# Shaping a nanobody against a RelE/ParE family toxin

A lone glutamate is the only acidic residue in the site this nanobody faces on its target, a RelE/ParE family toxin from a type II toxin-antitoxin system. The glutamate lies at one end of an alanine-rich helix, beside a loop of glycines and aromatic residues.

Target sequence: MHDVVYFRRPDSGVMPGRDYLKTLPTKVRATMVACLMAVAEAPPKRFAGGGYWEAMHGEMTGWFEVRVDGKDRMHHRLFCRLDYEAKGHDKPLLVVIAGMSKPFRTRFATSDYASVRELGEEYYAQNPRSIG

Starting nanobody sequence: EVQLVESGGGLVQAGGSLRLSCAASGSGFTVILSRWYRQAPGKQRELVASIFDNGNTYYVDSVKGRFTISRDNAENTLYLQMNSLKPEDTAVYYCWDFIVGDGYYEYWGQGTQVTVSS

Predicted complex (target, then binder):
């Protein structure tokens, strides 16, 4: 079982993933939260996602995403890491790093993914981790 | 505002079957995720099975192939079909729903006893 945690940027105190979730319609946010809870109790790497939870590939290898589609024809995405080496934690962590949304049938820009990876680098840059 | 009521527990011999039900009362909500938990005497409560509103399921290894979780959304009722029951399945079984309405909330049922005799 993993604990679900939110990355907190050390300098600003901003929590990009948590703050993103607060912008979502109630049902989308609830579905994201439910997915995180379900994945954390299953081994996250063995959870059959059914489209809700997917391992990412290419430049995003090692990342996972929660995927929820909204009524507004929007794809909503939450970008997560699995951390087995966080000091001060008995359980492995399911870390929510950031999230963003896009219209159906569009792609996130390369720079959007790069920004997510930069936030991930900030998270891993210190141990104990910066968590909100 | 929402109440969960389990039923279908009882005494059954090893190798037998039971079907648990969990009815959710109230209106104006959507169930996003449902779970069955169980707690044996002297043990901690453990997850048994989960089902999302899209039908995706998860089972702990000890019940895979024997138990089936399902949900009737029209009647807001969660089920657990338990086949090939073993004495080690003896526990109080609890349903749990994660619900969205004006916010999102989790609710627990009161529990139903399942006793499997050898």
């Amino acid at each position: 079982m993993h604990d679900v945690v939110y990355f907190r940027r050390p300098d600003s105190g901003v929590m990009p993933g948590r703050d993103y979730l607060k912008t979502l319609p109630t049902k989308v946010r609830a579905t994201m939260v439910a997915c995180l809870m379900a994945v954390a109790e299953a081994p996250p790497k063995r959870f059959a996602g059914g489209g809700y939870w997917e391992a990412m590939h290419g430049e995003m290898t090692g990342w996972f995403e929660v995927r929820v589609d909204g009524k507004d024809r929007m794809h909503h995405r939450l970008f997560c890491r699995l951390d087995y080496e966080a000091k001060g934690h008995d359980k492995p962590l399911l870390v929510v790093i950031a999230g963003m949304s896009k219209p159906f049938r569009t792609r996130f820009a390369t720079s959007d993914y790069a920004s997510v990876r930069e936030l991930g680098e900030e998270y891993y840059a210190q141990n104990p981790r910066s968590i909100g | 505002e929402v109440q969960l009521v389990e039923s279908g527990g009882g005494l059954v011999q090893a190798g037998g079957s039971l079907r648990l039900s969990c009815a959710a009362s109230g209106s104006g909500f959507t169930v996003i995720l449902s779970r069955w938990y169980r707690q044996a005497p002297g043990k901690q409560r453990e997850l048994v099975a989960s089902i999302f509103d899209n039908g995706n399921t998860y089972y702990v290894d000890s019940v895979k192939g024997r138990f089936t979780i399902s949900r009737d959304n029209a009647e807001n009722t969660l089920y657990l079909q338990m086949n090939s029951l073993k004495p080690e399945d003896t526990a109080v079984y609890y349903c749990w729903d994660f619900i969205v309405g004006d916010g999102y909330y989790e609710y627990w049922g009161q529990g139903t006893q399942v006793t499997v005799s050898s």

All structures and binding effects here come from computation, not from measurement. Residues are numbered sequentially along each chain, not by an antibody scheme. Each trial makes a change to the current lead, the best design so far, which is initially the starting nanobody.

## CDR1 and CDR2 at the middle of the helix

Suppose the binder takes the change F52V in CDR2: would that be an upgrade for binding? No, it is a predicted downgrade. The binder's F52 spans the target's helix and loop, resting against A34, C35 and A38 on one side and F47 and Y52 on the other. Valine reaches only target Y52. Neighbouring binder residues pick up some contacts, but the short side chain probably leaves too much of this hydrophobic surface uncovered. The change is dropped.

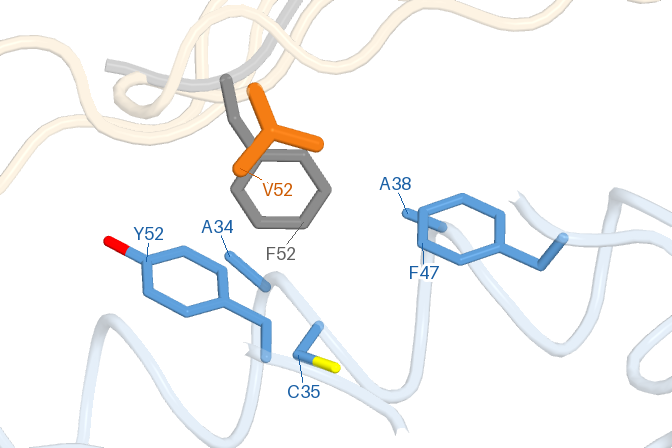
F52V is shown with target A34, C35, A38, F47 and Y52, with the old side chain in gray, the new one in orange and the target residues in blue. Dashes in these pictures mark polar contacts in a single prediction; the description keeps to bonds found in a majority of the models.

Does L33I, in CDR1, reduce the binder's affinity for the target? Yes, it reduces the predicted affinity, so leucine stays. L33 sits against target A34, whereas isoleucine only grazes A34 and A38. The binder's F98 also loses contact with target M37, and its Y104 loses a hydrogen bond to target R29. Because the two side chains are the same size, shape is the likely cause: isoleucine branches closer to the backbone.

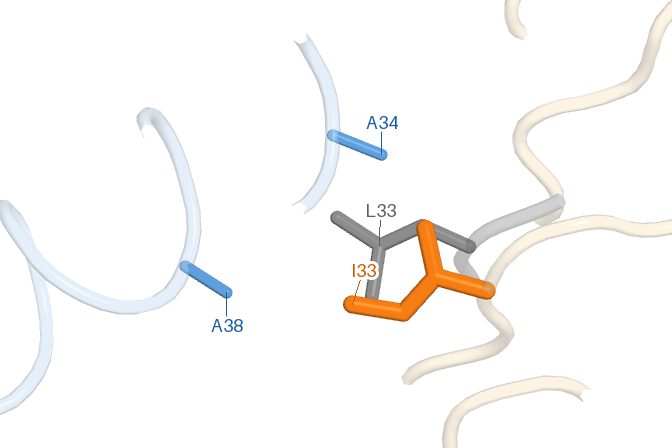
L33I is shown beside target A34 and A38.

## CDR3 along the helix, and CDR2 at the loop

Does the G103D variant, changed in CDR3, retain less affinity than the current lead? No, it is predicted to retain about the same. The glycine just brushes target T26. Aspartate forms a salt bridge with target R29, but the binder's Y104 loses its hydrogen bond to that arginine. One polar interaction may simply be replacing another, and the current lead stands.

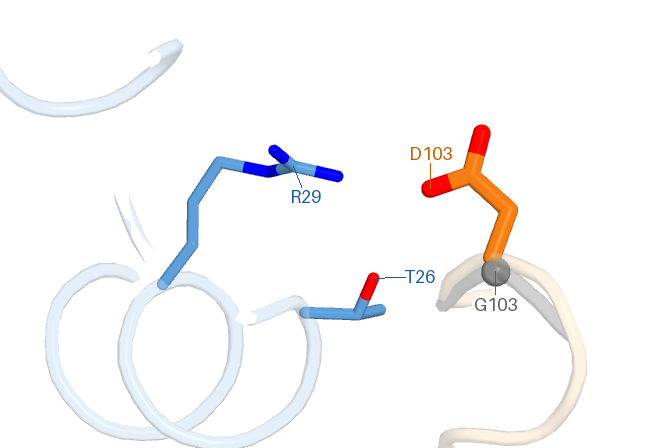
G103D is shown with target T26 and R29.

Does Y104L, the next position in CDR3, affect how the binder binds? It seems to: predicted binding weakens. The tyrosine lies across target R29, A30 and V33 and hydrogen bonds to R29. Leucine keeps only A30. The binder's V100 also comes away from target K27 and A30, although its I32 gains contact with A30. A broad ring appears to cover this stretch of helix better than leucine can, and Y104 is kept.

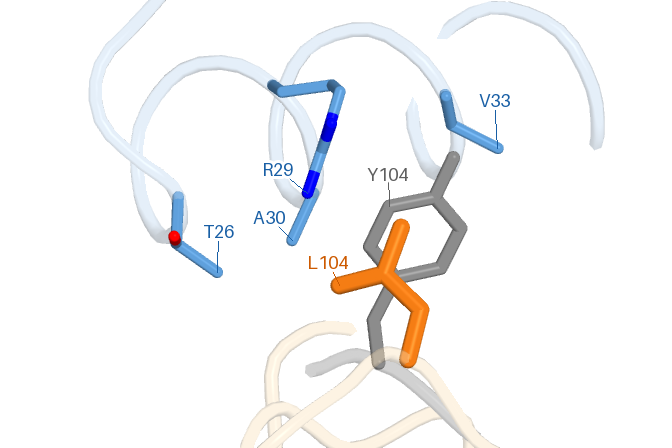
Y104L is shown with target T26, R29, A30 and V33.

Is F98I, also in CDR3, favourable or unfavourable for binding? It is predicted to be unfavourable. F98 covers target A30, V33, A34 and M37, a nonpolar patch where small alanines let a ring approach the helix closely. Isoleucine holds only A34 and M37. The binder's V100 loses target T26 and A30, and the hydrogen bond from its Y104 disappears, suggesting that the ring also helps seat the rest of CDR3. Phenylalanine stays.

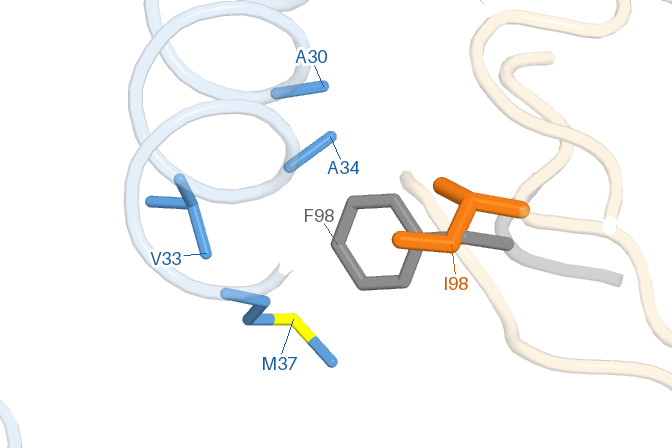
F98I is shown against target A30, V33, A34 and M37.

What happens to predicted affinity with G103S in CDR3? It holds roughly steady, and the change is not adopted. Serine, like glycine, makes only glancing contact with target T26. Hydrogen bonds are lost between binder N56 and the target's G49 backbone, and between binder Y104 and target R29. Their loss costs little here, which suggests that Y104 matters more for its ring than for its hydroxyl.

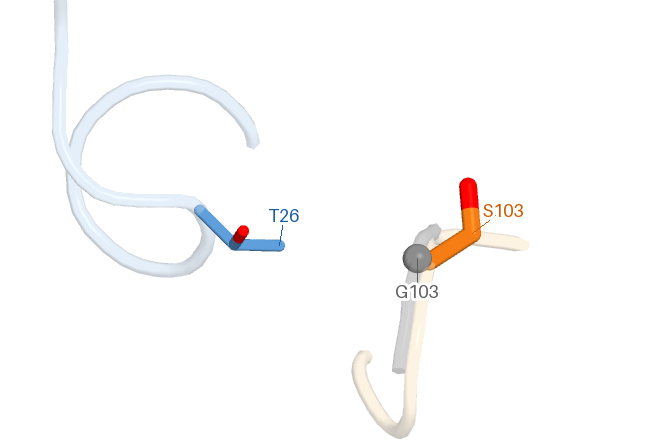
G103S is shown near target T26.

Would swapping in N54K, in CDR2, be an upgrade for binding? No, the prediction is a downgrade. Asparagine and lysine both lean on target Y52, and the binder's I32 gains contact with target A34, so the contacts do not explain the result. A long, charged side chain with no acidic partner may be costly here. N54 remains.

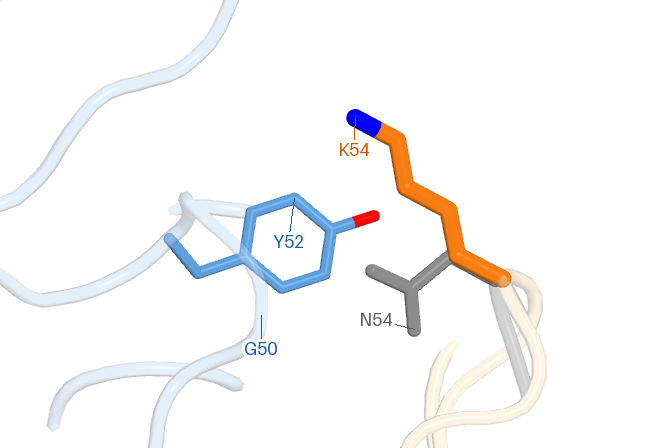
N54K is shown with target G50 and Y52.

Does F98V, in CDR3, lower the binder's affinity? Yes, predicted affinity drops sharply, and the change is discarded. Phenylalanine lies over target A30, V33, A34 and M37, but the valine variant cannot be placed reliably on the target, so there are no new contacts to interpret. Valine is smaller than isoleucine and fares worse, consistent with this patch needing a large hydrophobic side chain.

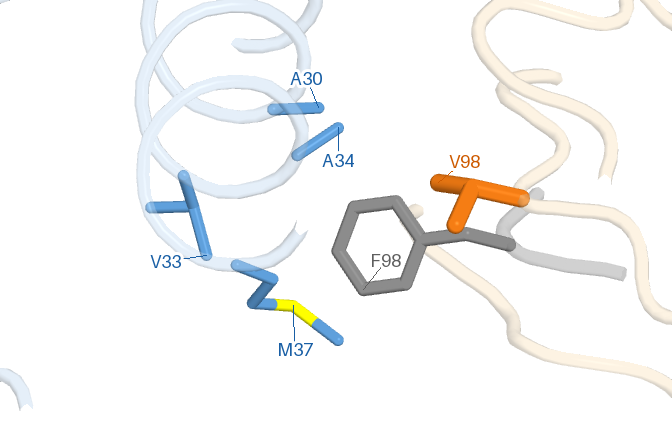
F98V is shown with target A30, V33, A34 and M37.

Does the V100P variant hold less affinity than the current lead? Yes, it is expected to hold less. In CDR3, V100 meets target T26, K27 and A30 at the start of the helix, while proline meets only A30. Binder F98 also loses target V33, and binder R35 loses its hydrogen bond to the target's M37 backbone. Proline restricts the backbone and may disturb the fit well beyond its own position. Valine is retained.

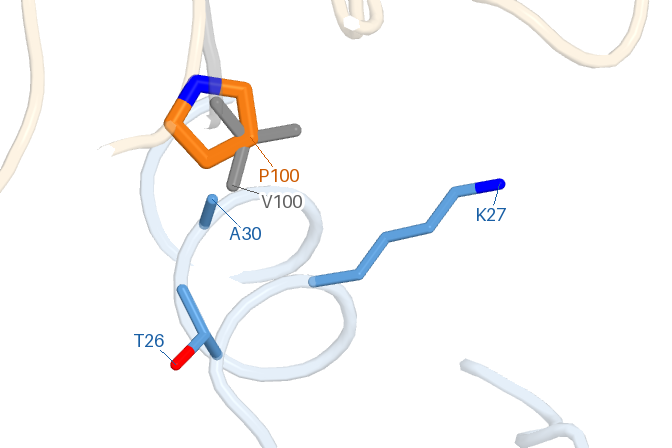
V100P is shown beside target T26, K27 and A30.

Does E106P, further along CDR3, affect binding? It does not appear to in the prediction, and the current lead is unchanged. Neither glutamate nor proline makes lasting contact with the target. The binder's V100 does lose target T26, K27 and A30, with no clear penalty. Those particular contacts therefore seem dispensable, and their loss alone is unlikely to explain the V100P result.

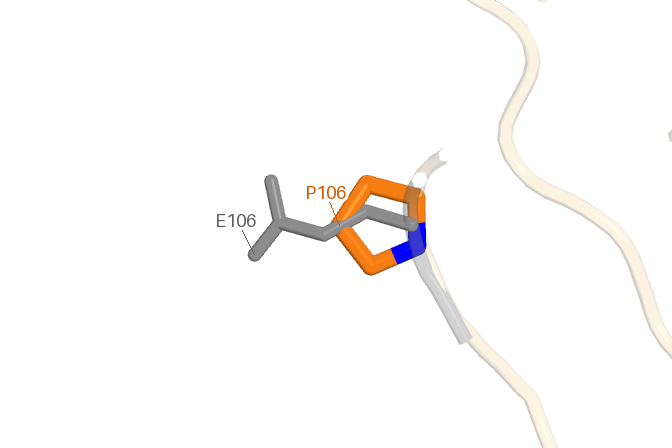
E106P is shown with no target residue close enough to be drawn.

## The helix face, its glutamate and the adjoining loop

Is F52L, in CDR2, favourable or unfavourable for binding? It is predicted to be favourable, and this variant becomes the current lead. Leucine gives up target C35 but keeps A34, A38, F47 and Y52, so it still joins helix to loop as valine could not. Binder N56 gains contact with target F47, and binder I32 trades target K27 for A34. Leucine may offer enough reach while letting its neighbours settle differently.

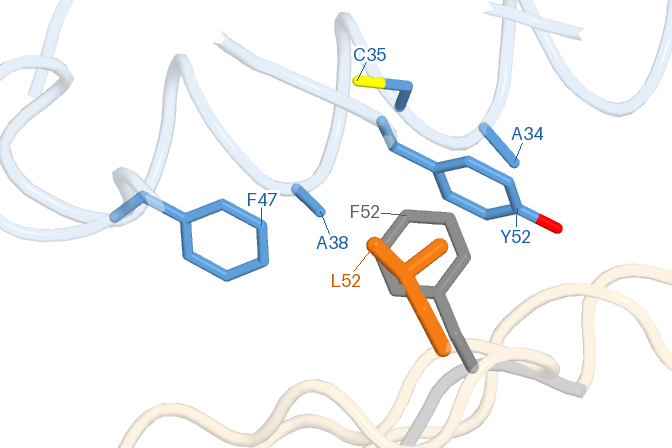
F52L is shown among target A34, C35, A38, F47 and Y52.

How does predicted affinity respond to R35K in CDR1? It rises, and the current lead now carries R35K/F52L. Arginine forms a salt bridge with target E41, presses against that side chain and hydrogen bonds to the target's M37 backbone. Lysine keeps just the salt bridge, so the contacts alone do not account for the gain. Its slimmer charged tip may pair with the glutamate with less crowding.

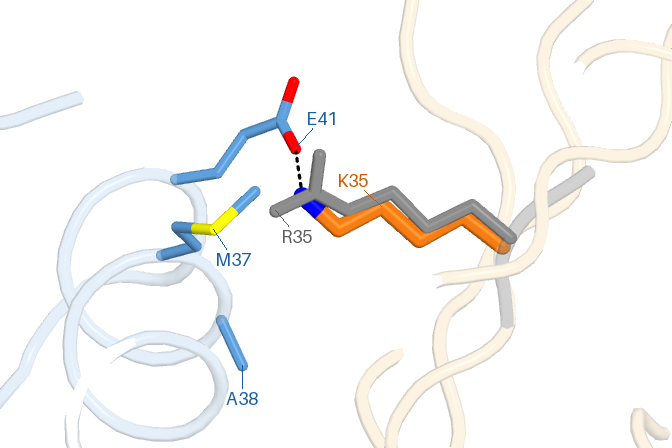
R35K is shown with target M37, A38 and E41.

Suppose L52F puts phenylalanine back in CDR2, with K35 now present: is that an upgrade? No, predicted binding is more of a wash, so L52 stays. The ring keeps leucine's contacts and regains target C35. Binder I32 returns from target A34 to K27, and binder N56 leaves target F47. Leucine's earlier advantage does not show in this background, so it may depend on the surrounding residues. What both side chains share is the reach to span helix and loop.

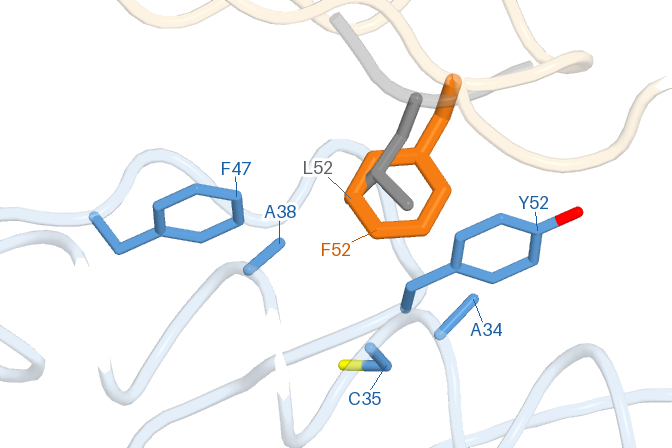
L52F is shown among target A34, C35, A38, F47 and Y52.

Does L33D, in CDR1, reduce affinity for the target? Yes, the predicted loss is large. In the current lead, L33 rests on target A34 and A38, which aspartate hardly reaches. Binder V100 also loses target A30, while binder I32 gains target K27. The likely problem is a charge facing alanine methyl groups, which offer nothing to replace the water it must shed. Leucine is kept.

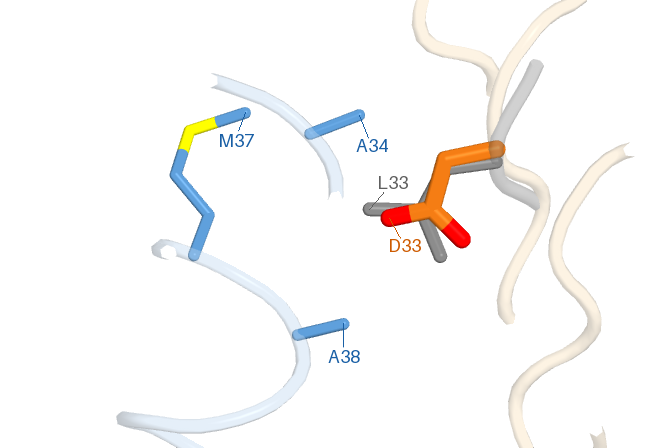
L33D is shown against target A34, M37 and A38.

Does the N56S variant, changed in CDR2, retain less affinity than the current lead? No, it is predicted to hold more, and the current lead becomes R35K/F52L/N56S. Before the change, asparagine lies against target F47. Serine instead hydrogen bonds to the backbone of target A48 and nestles against G49, and the binder's N54 gains a hydrogen bond to that glycine's backbone. Glycine-rich loops leave their backbone accessible, and a short polar side chain probably lets CDR2 draw close enough to use it.

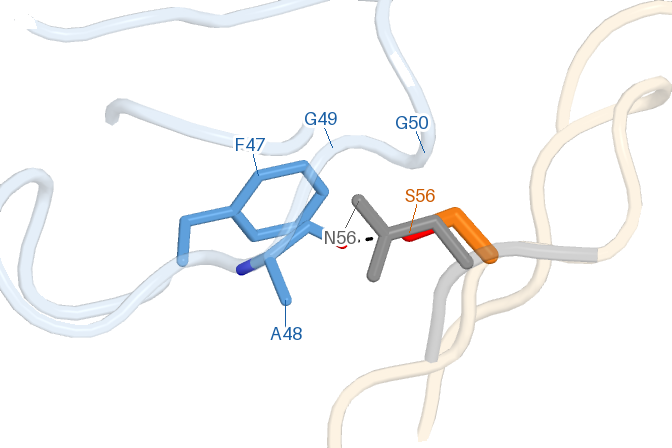
N56S is shown beside target F47, A48, G49 and G50.

Does F98S, in CDR3, affect how the binder binds? It seems to: predicted binding weakens greatly, and F98 stays. Where the ring covers target A30, V33, A34 and M37, serine only skims A34. Binder L33, Y37 and Y58 also lose their packing against target M37, E41 and P43, respectively. New hydrogen bonds run from binder S56 to the backbone of target G49 and G50, and from binder Y58 to that of target A42. These apparently cannot make up for leaving the hydrophobic patch bare.

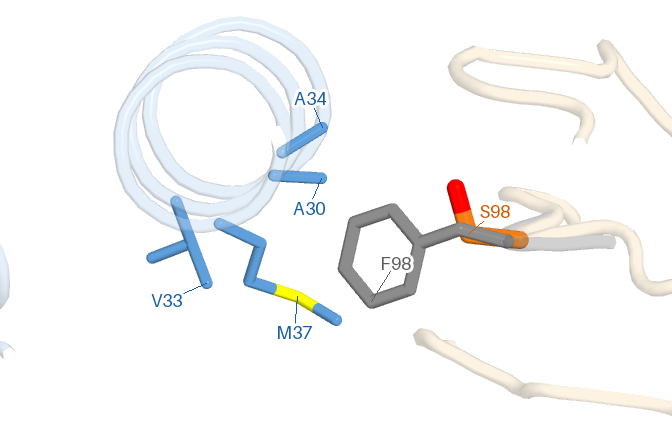
F98S is shown with target A30, V33, A34 and M37.

## The whole interface

The best design overall carries R35K/F52L/N56S, and its predicted binding is far better than that of the starting nanobody.

Final sequence: EVQLVESGGGLVQAGGSLRLSCAASGSGFTVILSKWYRQAPGKQRELVASILDNGSTYYVDSVKGRFTISRDNAENTLYLQMNSLKPEDTAVYYCWDFIVGDGYYEYWGQGTQVTVSS

Its interface is modelled with confidence. CDR1 and CDR3 cover the target helix, while CDR2 reaches across to the loop. The binder's framework contributes too: Y37 hydrogen bonds to target E41, L47 lies against the same glutamate, and D61 forms a salt bridge with target R46.

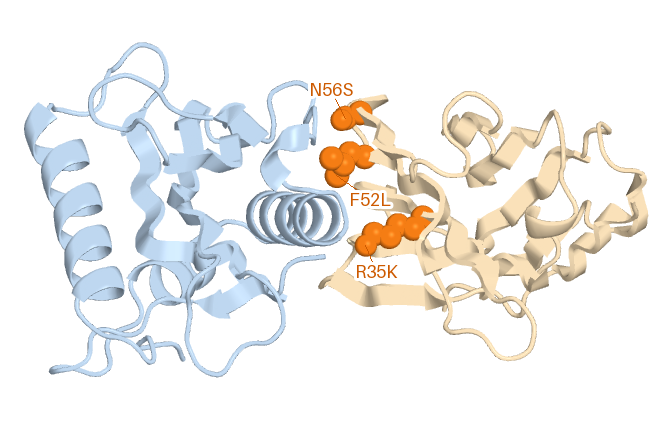
The final complex is shown with the target in pale blue, the binder in pale orange and the side chains changed by R35K/F52L/N56S as orange spheres.

## What this target wants from a binder

Along the target helix from A30 to A38, the predictions favour well-fitted hydrophobic side chains. Binder position 98 does best with phenylalanine among the residues tried, position 33 with leucine, and position 104 with tyrosine. Position 52 needs enough length to touch both the helix and the loop's aromatic residues, which leucine and phenylalanine each provide.

Around that core, the predictions favour compact polar partners: lysine at binder position 35 for target E41, and serine at 56 with asparagine at 54 for the target backbone from A48 to G50. Binder positions 103 and 106 tolerate the changes tried but gain nothing from them, even with a new salt bridge at 103.

The changes to avoid in the binder are smaller side chains at 98, valine at 52, aspartate or isoleucine at 33, leucine at 104, lysine at 54 and proline at 100. The largest predicted losses come from shrinking F98 to valine or serine and from putting a negative charge at 33, so hydrophobic cover of the helix comes first.